# What does this DUF7344 domain want from a nanobody? A walk through the swaps

The target is a DUF7344 domain-containing protein from Halobacteriales.

Target sequence: MDLDEVLRAISNRERRFALYYLRERGSSSVERLADVVGTWLAVEDGTAPVDVEERDRLFRALRETHLPELSELGLVDYDPGAGDVSLVPPCGVVDPLLETTAALEQARRVPPSAEAAAARNDDAL

Starting nanobody, numbered straight along the chain as the target is: QVQLQESGGGLVQAGGSLRLSCAASGSIEDADAITWYRQAPGKQREWVATMPLLMPSRYASSVEGRFTLSRDNAKNTVYLQMNSLKPEDTAVYYCNLWRSGKQYWGQGTQVTVSS

Here is the predicted structure of the unmutated complex.
């Protein structure tokens, strides 16, 4: 799998957050993955957790599009009959990329030195 | 079925602190998210903070830096520490737990911040 294919695969936010969860837990049901990823995406956006309708849309997107494509790329082992997915280890170039994108997601939410930055902003006003 | 009970609300002067508790009837360790909302009279319910599974907590911009989530898994309880309280924080505060595609709500606890 070449670098261009990896970058295209992880350019989708839903796939990145699905892969983040699988990196932490190794495996999941598709139902659990939809629940957790839906919540994580909402938190990342600074909003309330998604409702049941949006969670169900995410579940269908995972089952029908994301997980089959990630499986074709060899990033996950997906069993659609059982509704289970697991991360395929080791993944040399994908792990550093996902670690970097995960760090960038977190940095966008909470800037470095948030306490110091907040104090300076209050003083500047 | 999970039942949630908020407590710790009350009357406090501006600049003061208050700690809300949300006690669950079962384990909170694997909850997909635990969230605090608040609703002031005549306003829509407002998201305050979320403690998601396996990720750092996130706060609404209006409370960030002043409010802190924590938990005690042994007591199945989540806490919202509220510091530097302002009159604008006056509301009924609700605890919400997301698990297995379902939401569970507490009854709410009143927080009143006087000037």
């Amino acid at each position: 799998m070449d670098l261009d294919e990896v970058l295209r695969a992880i350019s989708n936010r839903e796939r990145r957050f699905a892969l983040y969860y699988l990196r932490e837990r190794g495996s999941s049901s598709v139902e659990r993955l939809a629940d957790v990823v839906g919540t994580w995406l909402a938190v990342e956006d600074g909003t309330a957790p998604v409702d049941v309708e949006e969670r169900d849309r995410l579940f269908r997107a995972l089952r029908e599009t994301h997980l089959p494509e990630l499986s074709e790329l060899g990033l996950v082992d997906y069993d659609p009959g059982a509704g289970d997915v697991s991360l395929v280890p080791p993944c040399g170039v994908v792990d550093p990329l996902l670690e970097t994108t995960a760090a960038l997601e977190q940095a966008r939410r909470v800037p470095p030195s948030a306490e110091a930055a907040a104090a300076r902003n209050d003083d500047a006003l | 079925q999970v039942q949630l009970q908020e407590s710790g609300g009350g009357l406090v002067q501006a600049g003061g602190s208050l700690r809300l508790s949300c006690a669950a009837s079962g384990s909170i360790e694997d909850a997909d998210a635990i969230t605090w909302y608040r609703q002031a009279p005549g306003k829509q319910r407002e998201w305050v903070a979320t403690m998601p599974l396996l990720m750092p907590s996130r706060y609404a911009s209006s409370v960030e830096g002043r409010f802190t989530l924590s938990r005690d898994n042994a007591k199945n309880t989540v806490y919202l520490q509220m510091n530097s309280l302002k009159p604008e924080d006056t509301a009924v505060y609700y605890c919400n737990l997301w698990r297995s595609g379902k939401q569970y709500w507490g009854q709410g606890t009143q927080v009143t911040v006087s000037s």

Every structure and every outcome below is computed from modelled interfaces, not measured at the bench.

## M55H

M55 sits in CDR2 of the binder, where its side chain rests against the target's W40. The swap puts a histidine there, trading a flexible, greasy side chain for a polar aromatic ring.

The variant ranks higher than the starting design, so H55 is carried forward in the template. H55 keeps the contact with W40, adds V43, and forms an H-bond to the target's E44. The likely reason is that E44 now has a polar partner that methionine could not offer. The neighbouring L54 loses its own contact with W40, evidently a tolerable cost in the model.

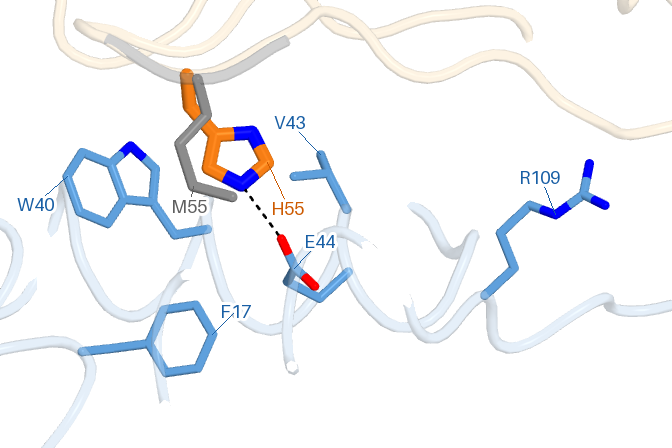
Close-up of M55H, with the old side chain in gray, the new one in orange and the target's F17, W40, V43, E44 and R109 in blue. Each close-up shows one of several predicted models, with close polar atoms joined by dashes; the text goes by what most predictions agree on, which may be fewer bonds.

## T35I, P52H, L53M, L54F

This variant makes four swaps at once. In CDR1, T35 touches the target's P49. In CDR2, P52 lies against T39 and V43, L53 makes a backbone H-bond to W40, and L54 packs against Y21 and R25.

The predicted effect is strongly negative, and the template keeps its original residues. The model finds no settled way to dock this version, so there are no new contacts to compare. Phenylalanine is bulkier than leucine and may not fit beside Y21 and R25, but with four changes together no single one can be blamed.

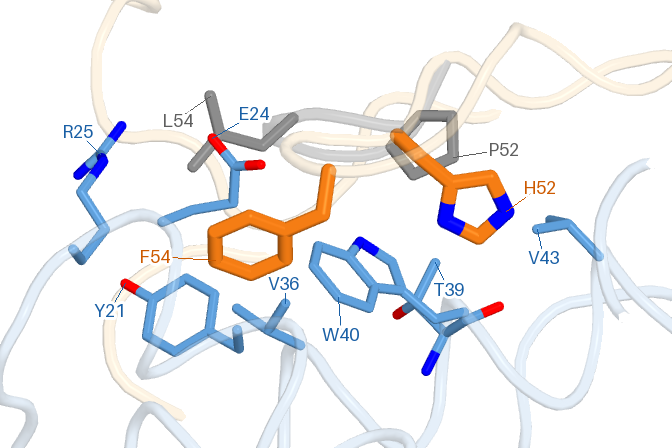
Close-up of L54F and P52H, with the variant laid onto the earlier design's pose near the target's Y21, E24, R25, V36, T39, W40 and V43.

## R58K, S100N

R58, in CDR2, uses its side chain to H-bond to the backbone of the target's V43 and E44, and also lies against V43 and G46. S100, in CDR3, has only a marginal contact with D35. The swaps give K58 and N100.

The pair is predicted to improve binding, and both residues join the template. K58 keeps only the V43 contact, while N100 gains a side-chain H-bond to the target's S29 and a backbone H-bond to D35. Nearby, W47 reaches P49, L53 reaches V36 and L54 reaches E24. The gain may come from this broader set of contacts, but the pair doesn't show which swap matters more.

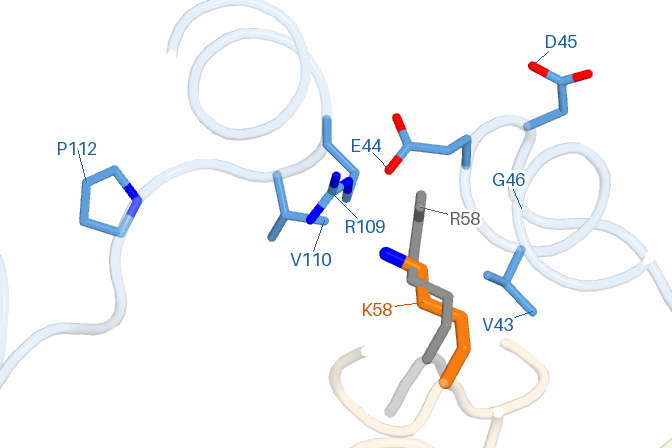
Close-up of R58K beside the target's V43, E44, D45, G46, R109, V110 and P112.

## D30G, D32G, P56R, G101T

Two CDR1 aspartates are replaced by glycine here. D30 forms a salt bridge with the target's R25 and a backbone H-bond to R32; D32 forms a salt bridge with R32 and packs around D35 and V36. In CDR2, P56 just grazes R109 and becomes arginine. In CDR3, G101 makes a backbone H-bond to D35 and becomes threonine.

This variant scores far below the template, which stays put. No dependable docked arrangement emerges. Glycine has no charged side chain, so both salt bridges to target arginines become impossible. That is a plausible reason, though P56R and G101T could also contribute.

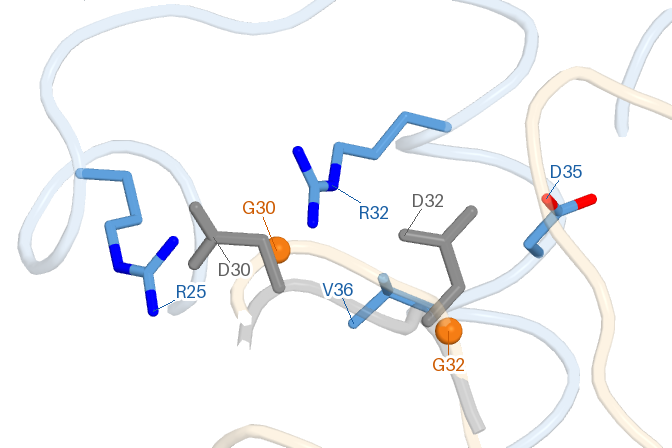
Close-up of D32G and D30G, with the variant laid onto the earlier design's pose near the target's R25, R32, D35 and V36.

## H55R

H55 now touches the target's W40, V43 and R109 and H-bonds to E44. Arginine is longer and carries a full positive charge, which should suit an acidic partner.

Even so, the variant ranks lower, and H55 stays. R55 does form a salt bridge with E44 and keeps W40, but the whole pose shifts. The binder's D32 loses its packing on R32 and V36, and A33 loses T39. The likely lesson is that a good local charge pair doesn't pay if accommodating it disturbs CDR1.

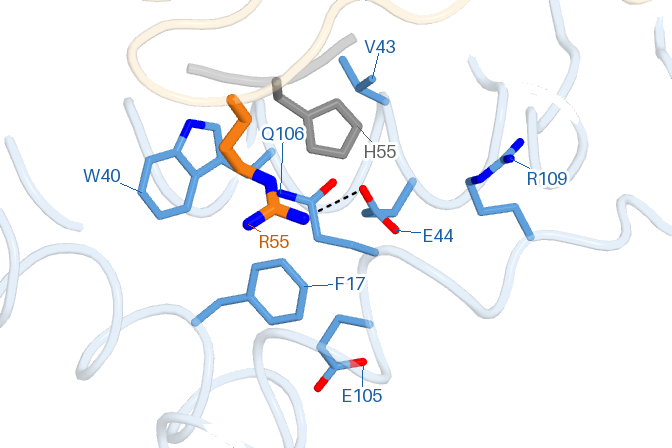
Close-up of H55R beside the target's F17, W40, V43, E44, E105, Q106 and R109.

## D30E, D32R, T50D, G101F

D30 and D32 are the CDR1 aspartates that pair with the target's R25 and R32. T50, in CDR2, packs on V43 and P49, and G101 holds its backbone H-bond to D35. The swaps lengthen one acid, reverse the charge of the other, add an acid at 50 and put a large aromatic ring at 101.

A large predicted loss follows, and none of the four is kept. The model doesn't settle on a pose. D32R would set a positive side chain where the template pairs an acid with the target's R32, so repulsion is a reasonable suspect, but the other three swaps cloud the picture.

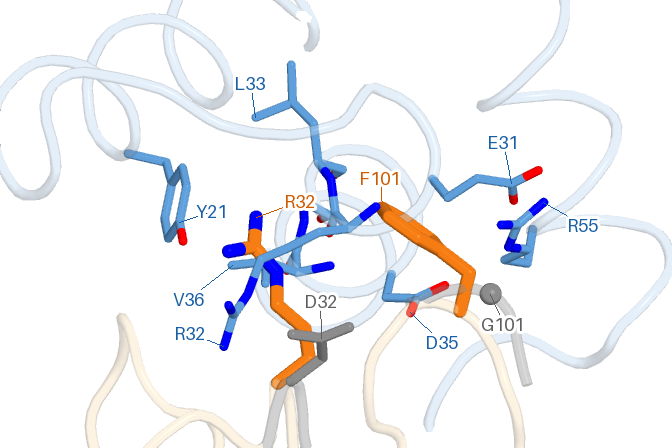
Close-up of D32R and G101F, with the variant laid onto the earlier design's pose near the target's Y21, E31, R32, L33, D35, V36, V37 and R55.

## W98V

W98 is a broad CDR3 side chain lying against the target's D35, V52 and R55. Valine is far smaller and has no aromatic ring.

On its own, this swap scores far below the template, and W98 remains. V98 finds no steady partner on the target, the pose moves, and D32 in CDR1 loses its packing on R32, D35 and V36. Valine is probably too short to fill the tryptophan's place in this pose.

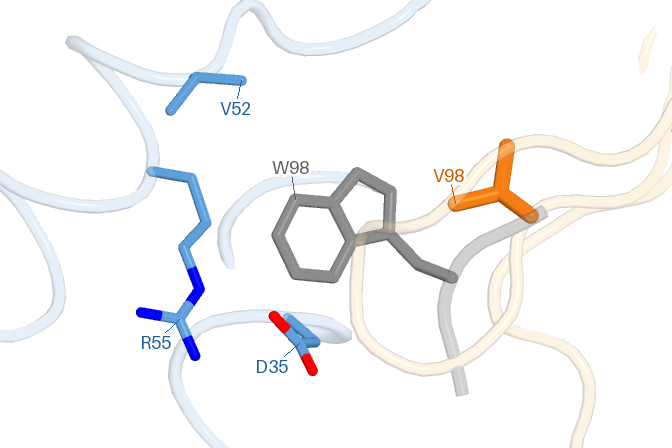
Close-up of W98V beside the target's D35, V52 and R55.

## T50I, P52Y, P56K, G101A

Three of these swaps are in CDR2: T50 packs on the target's V43 and P49, P52 on T39 and V43, and P56 only brushes R109. The fourth is in CDR3, where G101 makes its backbone H-bond to D35.

The variant ranks much lower, and the template is unchanged. This time there is a pose to inspect, and it is a different one. Y52 packs on W40, V43 and E44 and H-bonds to E44; K56 reaches Q106; I50 keeps V43 but not P49. A101 no longer bonds to D35 and barely meets T39. New CDR2 contacts evidently don't compensate for the altered docking, although the contacts alone don't say which swap causes it.

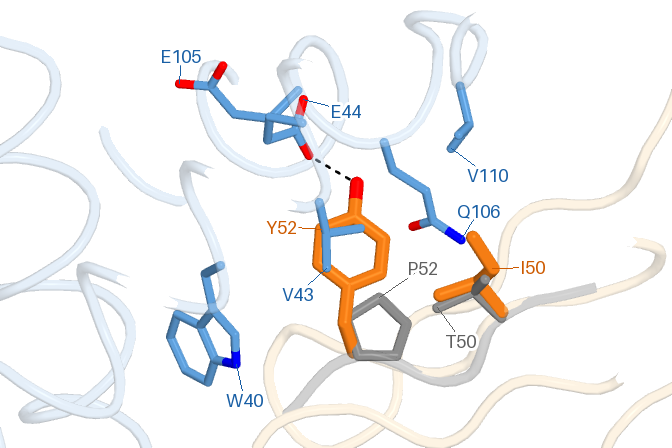
Close-up of P52Y and T50I, with the old binder laid onto the new pose near the target's W40, V43, E44, E105, Q106 and V110.

## T50K, L53I, L54M, R99M

T50 packs on the target's V43 and P49. L53 touches Y21 and V36 and makes a backbone H-bond to W40. L54 packs on Y21, E24 and R25. R99, in CDR3, has only a slight contact with D35. Two of the swaps exchange one greasy side chain for another, while T50K adds a charge and R99M removes one.

The predicted loss is large, and the template carries on as before. No reliable pose appears. T50K places a charged side chain where threonine meets V43 and P49, which is a possible cause, but the bundle can't separate it from the reshaped leucines.

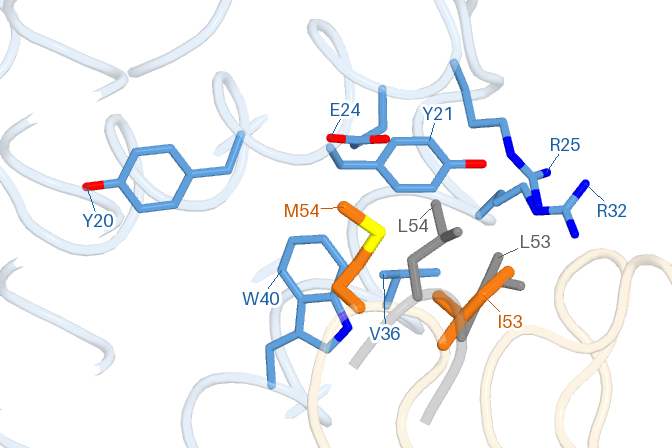
Close-up of L54M and L53I, with the variant laid onto the earlier design's pose near the target's Y20, Y21, E24, R25, R32, V36 and W40.

## H55I

Back to H55, with its packing on the target's W40, V43 and R109 and its H-bond to E44. Isoleucine is greasy and cannot H-bond through its side chain.

This single swap is predicted to impair binding severely, so H55 stays. I55 still packs on W40 and V43, but the link to E44 is gone, as is the R109 contact. W47 and T50 also let go of P49, and P52 lets go of T39. Leaving the acidic E44 without a polar partner is the likely fault.

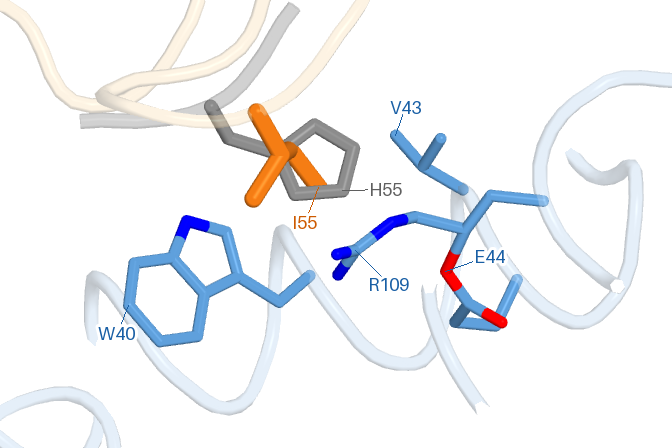
Close-up of H55I beside the target's W40, V43, E44 and R109.

## N100D

N100, in CDR3, H-bonds to the target's S29 through its side chain and to D35 through its backbone. Aspartate is almost the same size but negatively charged.

The two versions score about level, so N100 is retained. D100 loses the bond to S29 and keeps the backbone bond to D35. The S29 bond therefore seems to add little in the model.

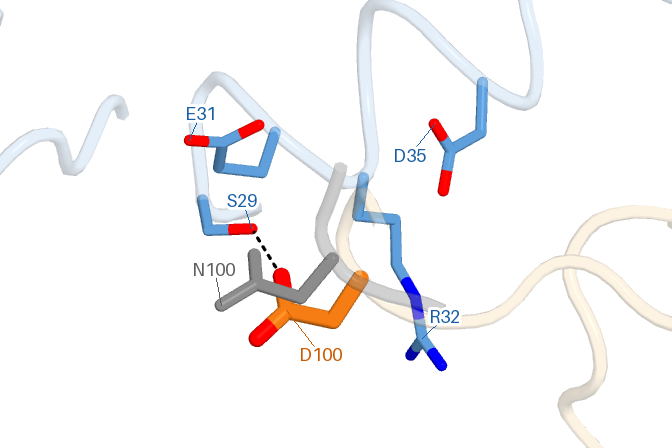
Close-up of N100D beside the target's S29, E31, R32 and D35.

## T35Y, T50S

T35 touches the target's P49, and T50 packs on V43 and P49. One swap enlarges a CDR1 side chain; the other trims a CDR2 side chain by a methyl group.

The variant falls below the template, and neither swap is carried forward. Y35 packs on both A48 and P49, while S50 keeps only V43. H55 now packs on E44, but the pose shifts and D32 loses its packing on R32, D35 and V36. The larger tyrosine may push the loops out of place, though the pairing leaves that unproven.

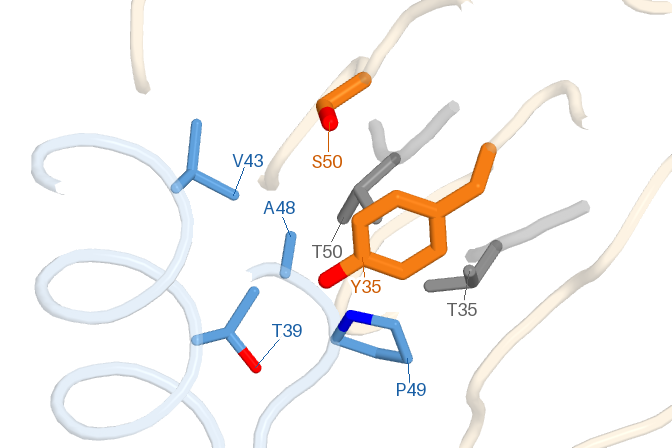
Close-up of T50S and T35Y beside the target's T39, V43, A48 and P49.

## L54K

L54, in CDR2, packs on the target's Y21, E24 and R25. Lysine brings a long side chain with a positive charge.

The predicted effect is strongly negative, and L54 stays. The model loses its grip on the docked arrangement. Although E24 is nearby, a charged group is a poor replacement for leucine's greasy packing, and R25 would repel it.

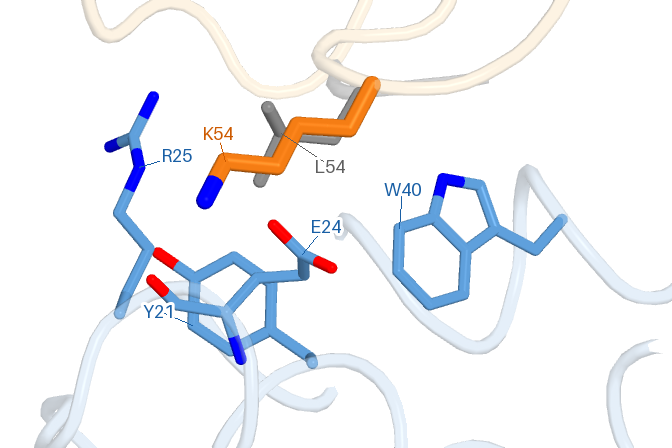
Close-up of L54K, with the variant laid onto the earlier design's pose near the target's Y21, E24, R25 and W40.

## D30E, T50A, P52K, G101R

D30 pairs with the target's R25 and makes a backbone H-bond to R32. T50 packs on V43 and P49, P52 on T39 and V43, and G101 makes its backbone H-bond to D35. The new residues are a longer acid, a smaller greasy side chain and two positive charges.

This combination ranks far lower, leaving the template intact. Again there is no trustworthy pose. P52K would put a charge where proline packs against V43, which may hurt, but nothing here isolates it.

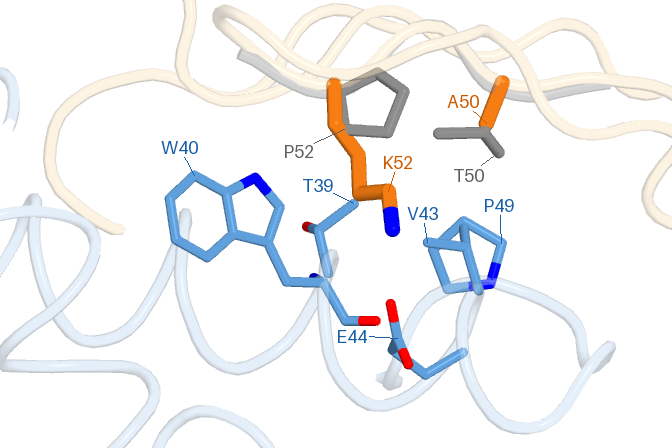
Close-up of P52K and T50A, with the variant laid onto the earlier design's pose near the target's T39, W40, V43, E44 and P49.

## D32E, H55R, W98V, Q103E

D32 forms a salt bridge with the target's R32 and packs on R32, D35 and V36. H55 packs on W40, V43 and R109 and H-bonds to E44. W98 lies on D35, V52 and R55, while Q103, also in CDR3, barely meets V52. H55R and W98V each appeared alone earlier; here they come with a longer acid at 32 and a new acid at 103.

Together they bring a predicted gain, and all four enter the template. The pose shifts. E32 keeps the salt bridge with R32 and adds T39; R55 forms a salt bridge with E44 and packs on F17 and W40; V98 now rests on P49 and V50; E103 packs on V50, despite the like charge of D122 nearby. In the framework, R45 H-bonds to the backbone of D122, and W47 moves from A48 and P49 to E115 and A118. Since H55R and W98V both lost alone, their value probably depends on this new arrangement. D32E and Q103E have no solo test, so the credit stays shared.

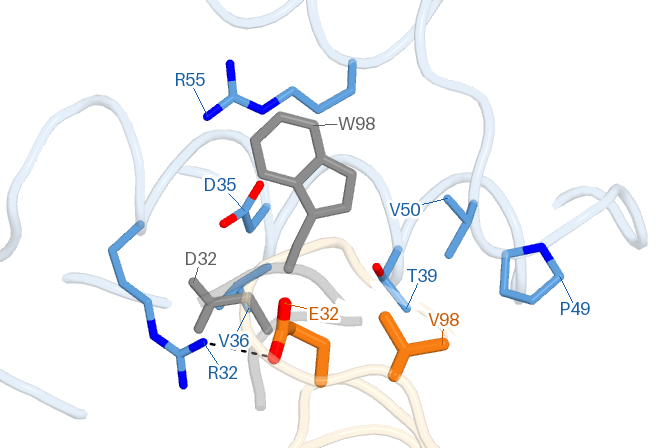
Close-up of D32E and W98V beside the target's R32, D35, V36, T39, P49, V50 and R55.

## T50Y, R55W

T50 packs on the target's V43. R55 packs on F17 and W40 and holds a salt bridge with E44. Both swaps bring in large aromatic side chains.

The pair ranks lower than the template, which keeps T50 and R55. Y50 still packs on V43 and H-bonds to the backbone of T47. W55 spreads over F17, Y20, W40, E105 and Q106 and H-bonds to E44. However, R45 loses its bond to D122 and W47 loses A118. Tryptophan has no charge to match E44's, which may be part of the loss despite the wider packing.

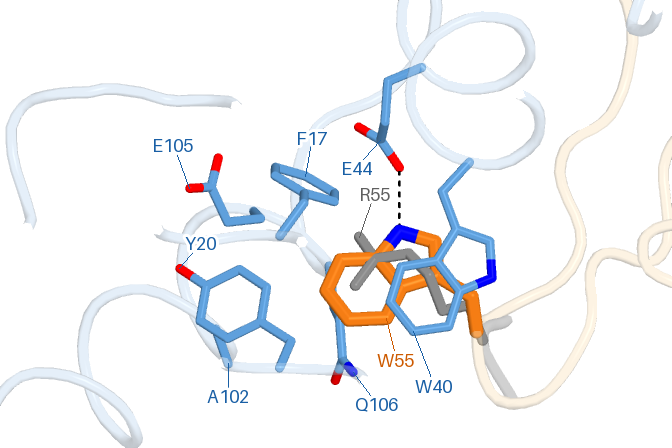
Close-up of R55W beside the target's F17, Y20, W40, E44, A102, E105 and Q106.

## L54N

L54 now packs on the target's Y21, E24, R25 and W40. Asparagine is similar in size but polar.

The variant is predicted to bind much worse, and L54 is kept. No stable pose comes out of the model. With size nearly matched, the loss of greasy character is the likeliest reason.

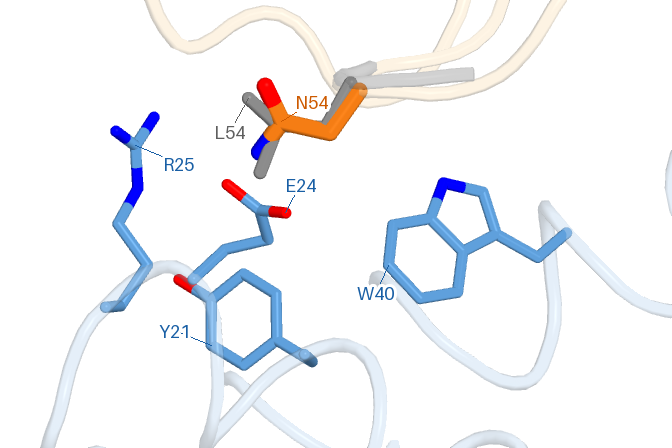
Close-up of L54N, with the variant laid onto the earlier design's pose near the target's Y21, E24, R25 and W40.

## The best design

The overall best is the template from the D32E, H55R, W98V, Q103E variant, which also carries R58K and S100N. It ranks far above the starting nanobody.

Final sequence: QVQLQESGGGLVQAGGSLRLSCAASGSIEDAEAITWYRQAPGKQREWVATMPLLRPSKYASSVEGRFTLSRDNAKNTVYLQMNSLKPEDTAVYYCNLVRNGKEYWGQGTQVTVSS

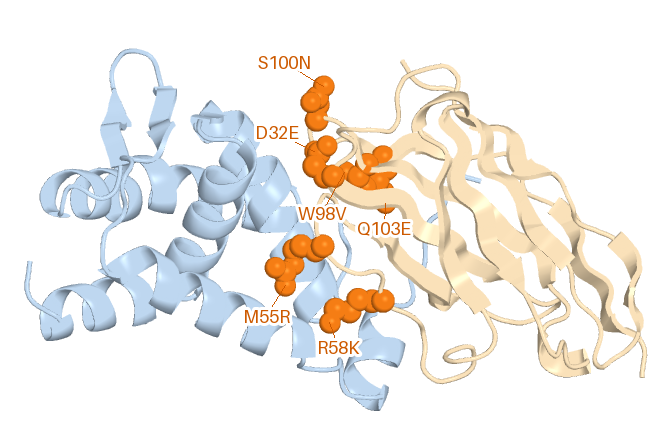
The whole final complex, with the target in pale blue, the binder in pale orange and the side chains that differ from the start as orange spheres.

## What this target wants from a binder

The predictions favor a leucine at binder position 54, set among the target's Y21, E24, R25 and W40. Lysine and asparagine each fail there alone; phenylalanine and methionine fail only in company, so they are less clearly excluded.

Position 55 wants a side chain that can bond to the target's E44 while resting on W40. Histidine does this well in the earlier pose and arginine in the final one, whereas isoleucine does badly. Tryptophan's wider packing doesn't rescue its variant.

In CDR1, acids at 30 and 32 suit the target's R25 and R32. Variants that remove or reverse these charges do poorly, though always alongside other swaps. Glutamate works at 32 in the final combination; at 30 it appears only in losing bundles.

For the rest of CDR2, the safest course is to keep T50, P52 and L53, since every variant that changes them loses, always with other swaps present. K58 fits the final pose, with a salt bridge to E44 and an H-bond to the backbone of R108.

CDR3 depends on context. Valine at 98 is poor in the earlier pose but sits well on P49 and V50 in the final one. Asparagine and aspartate at 100 are about equal. G101 is best left alone, with the caution that its swaps were never tested singly. In the framework, R45 and W47 help hold the far edge, around D122, E115 and A118.

Above all, the predictions warn against judging a swap by its own contacts. Several variants gain a bond or a broader surface and still lose, because the rest of the interface moves.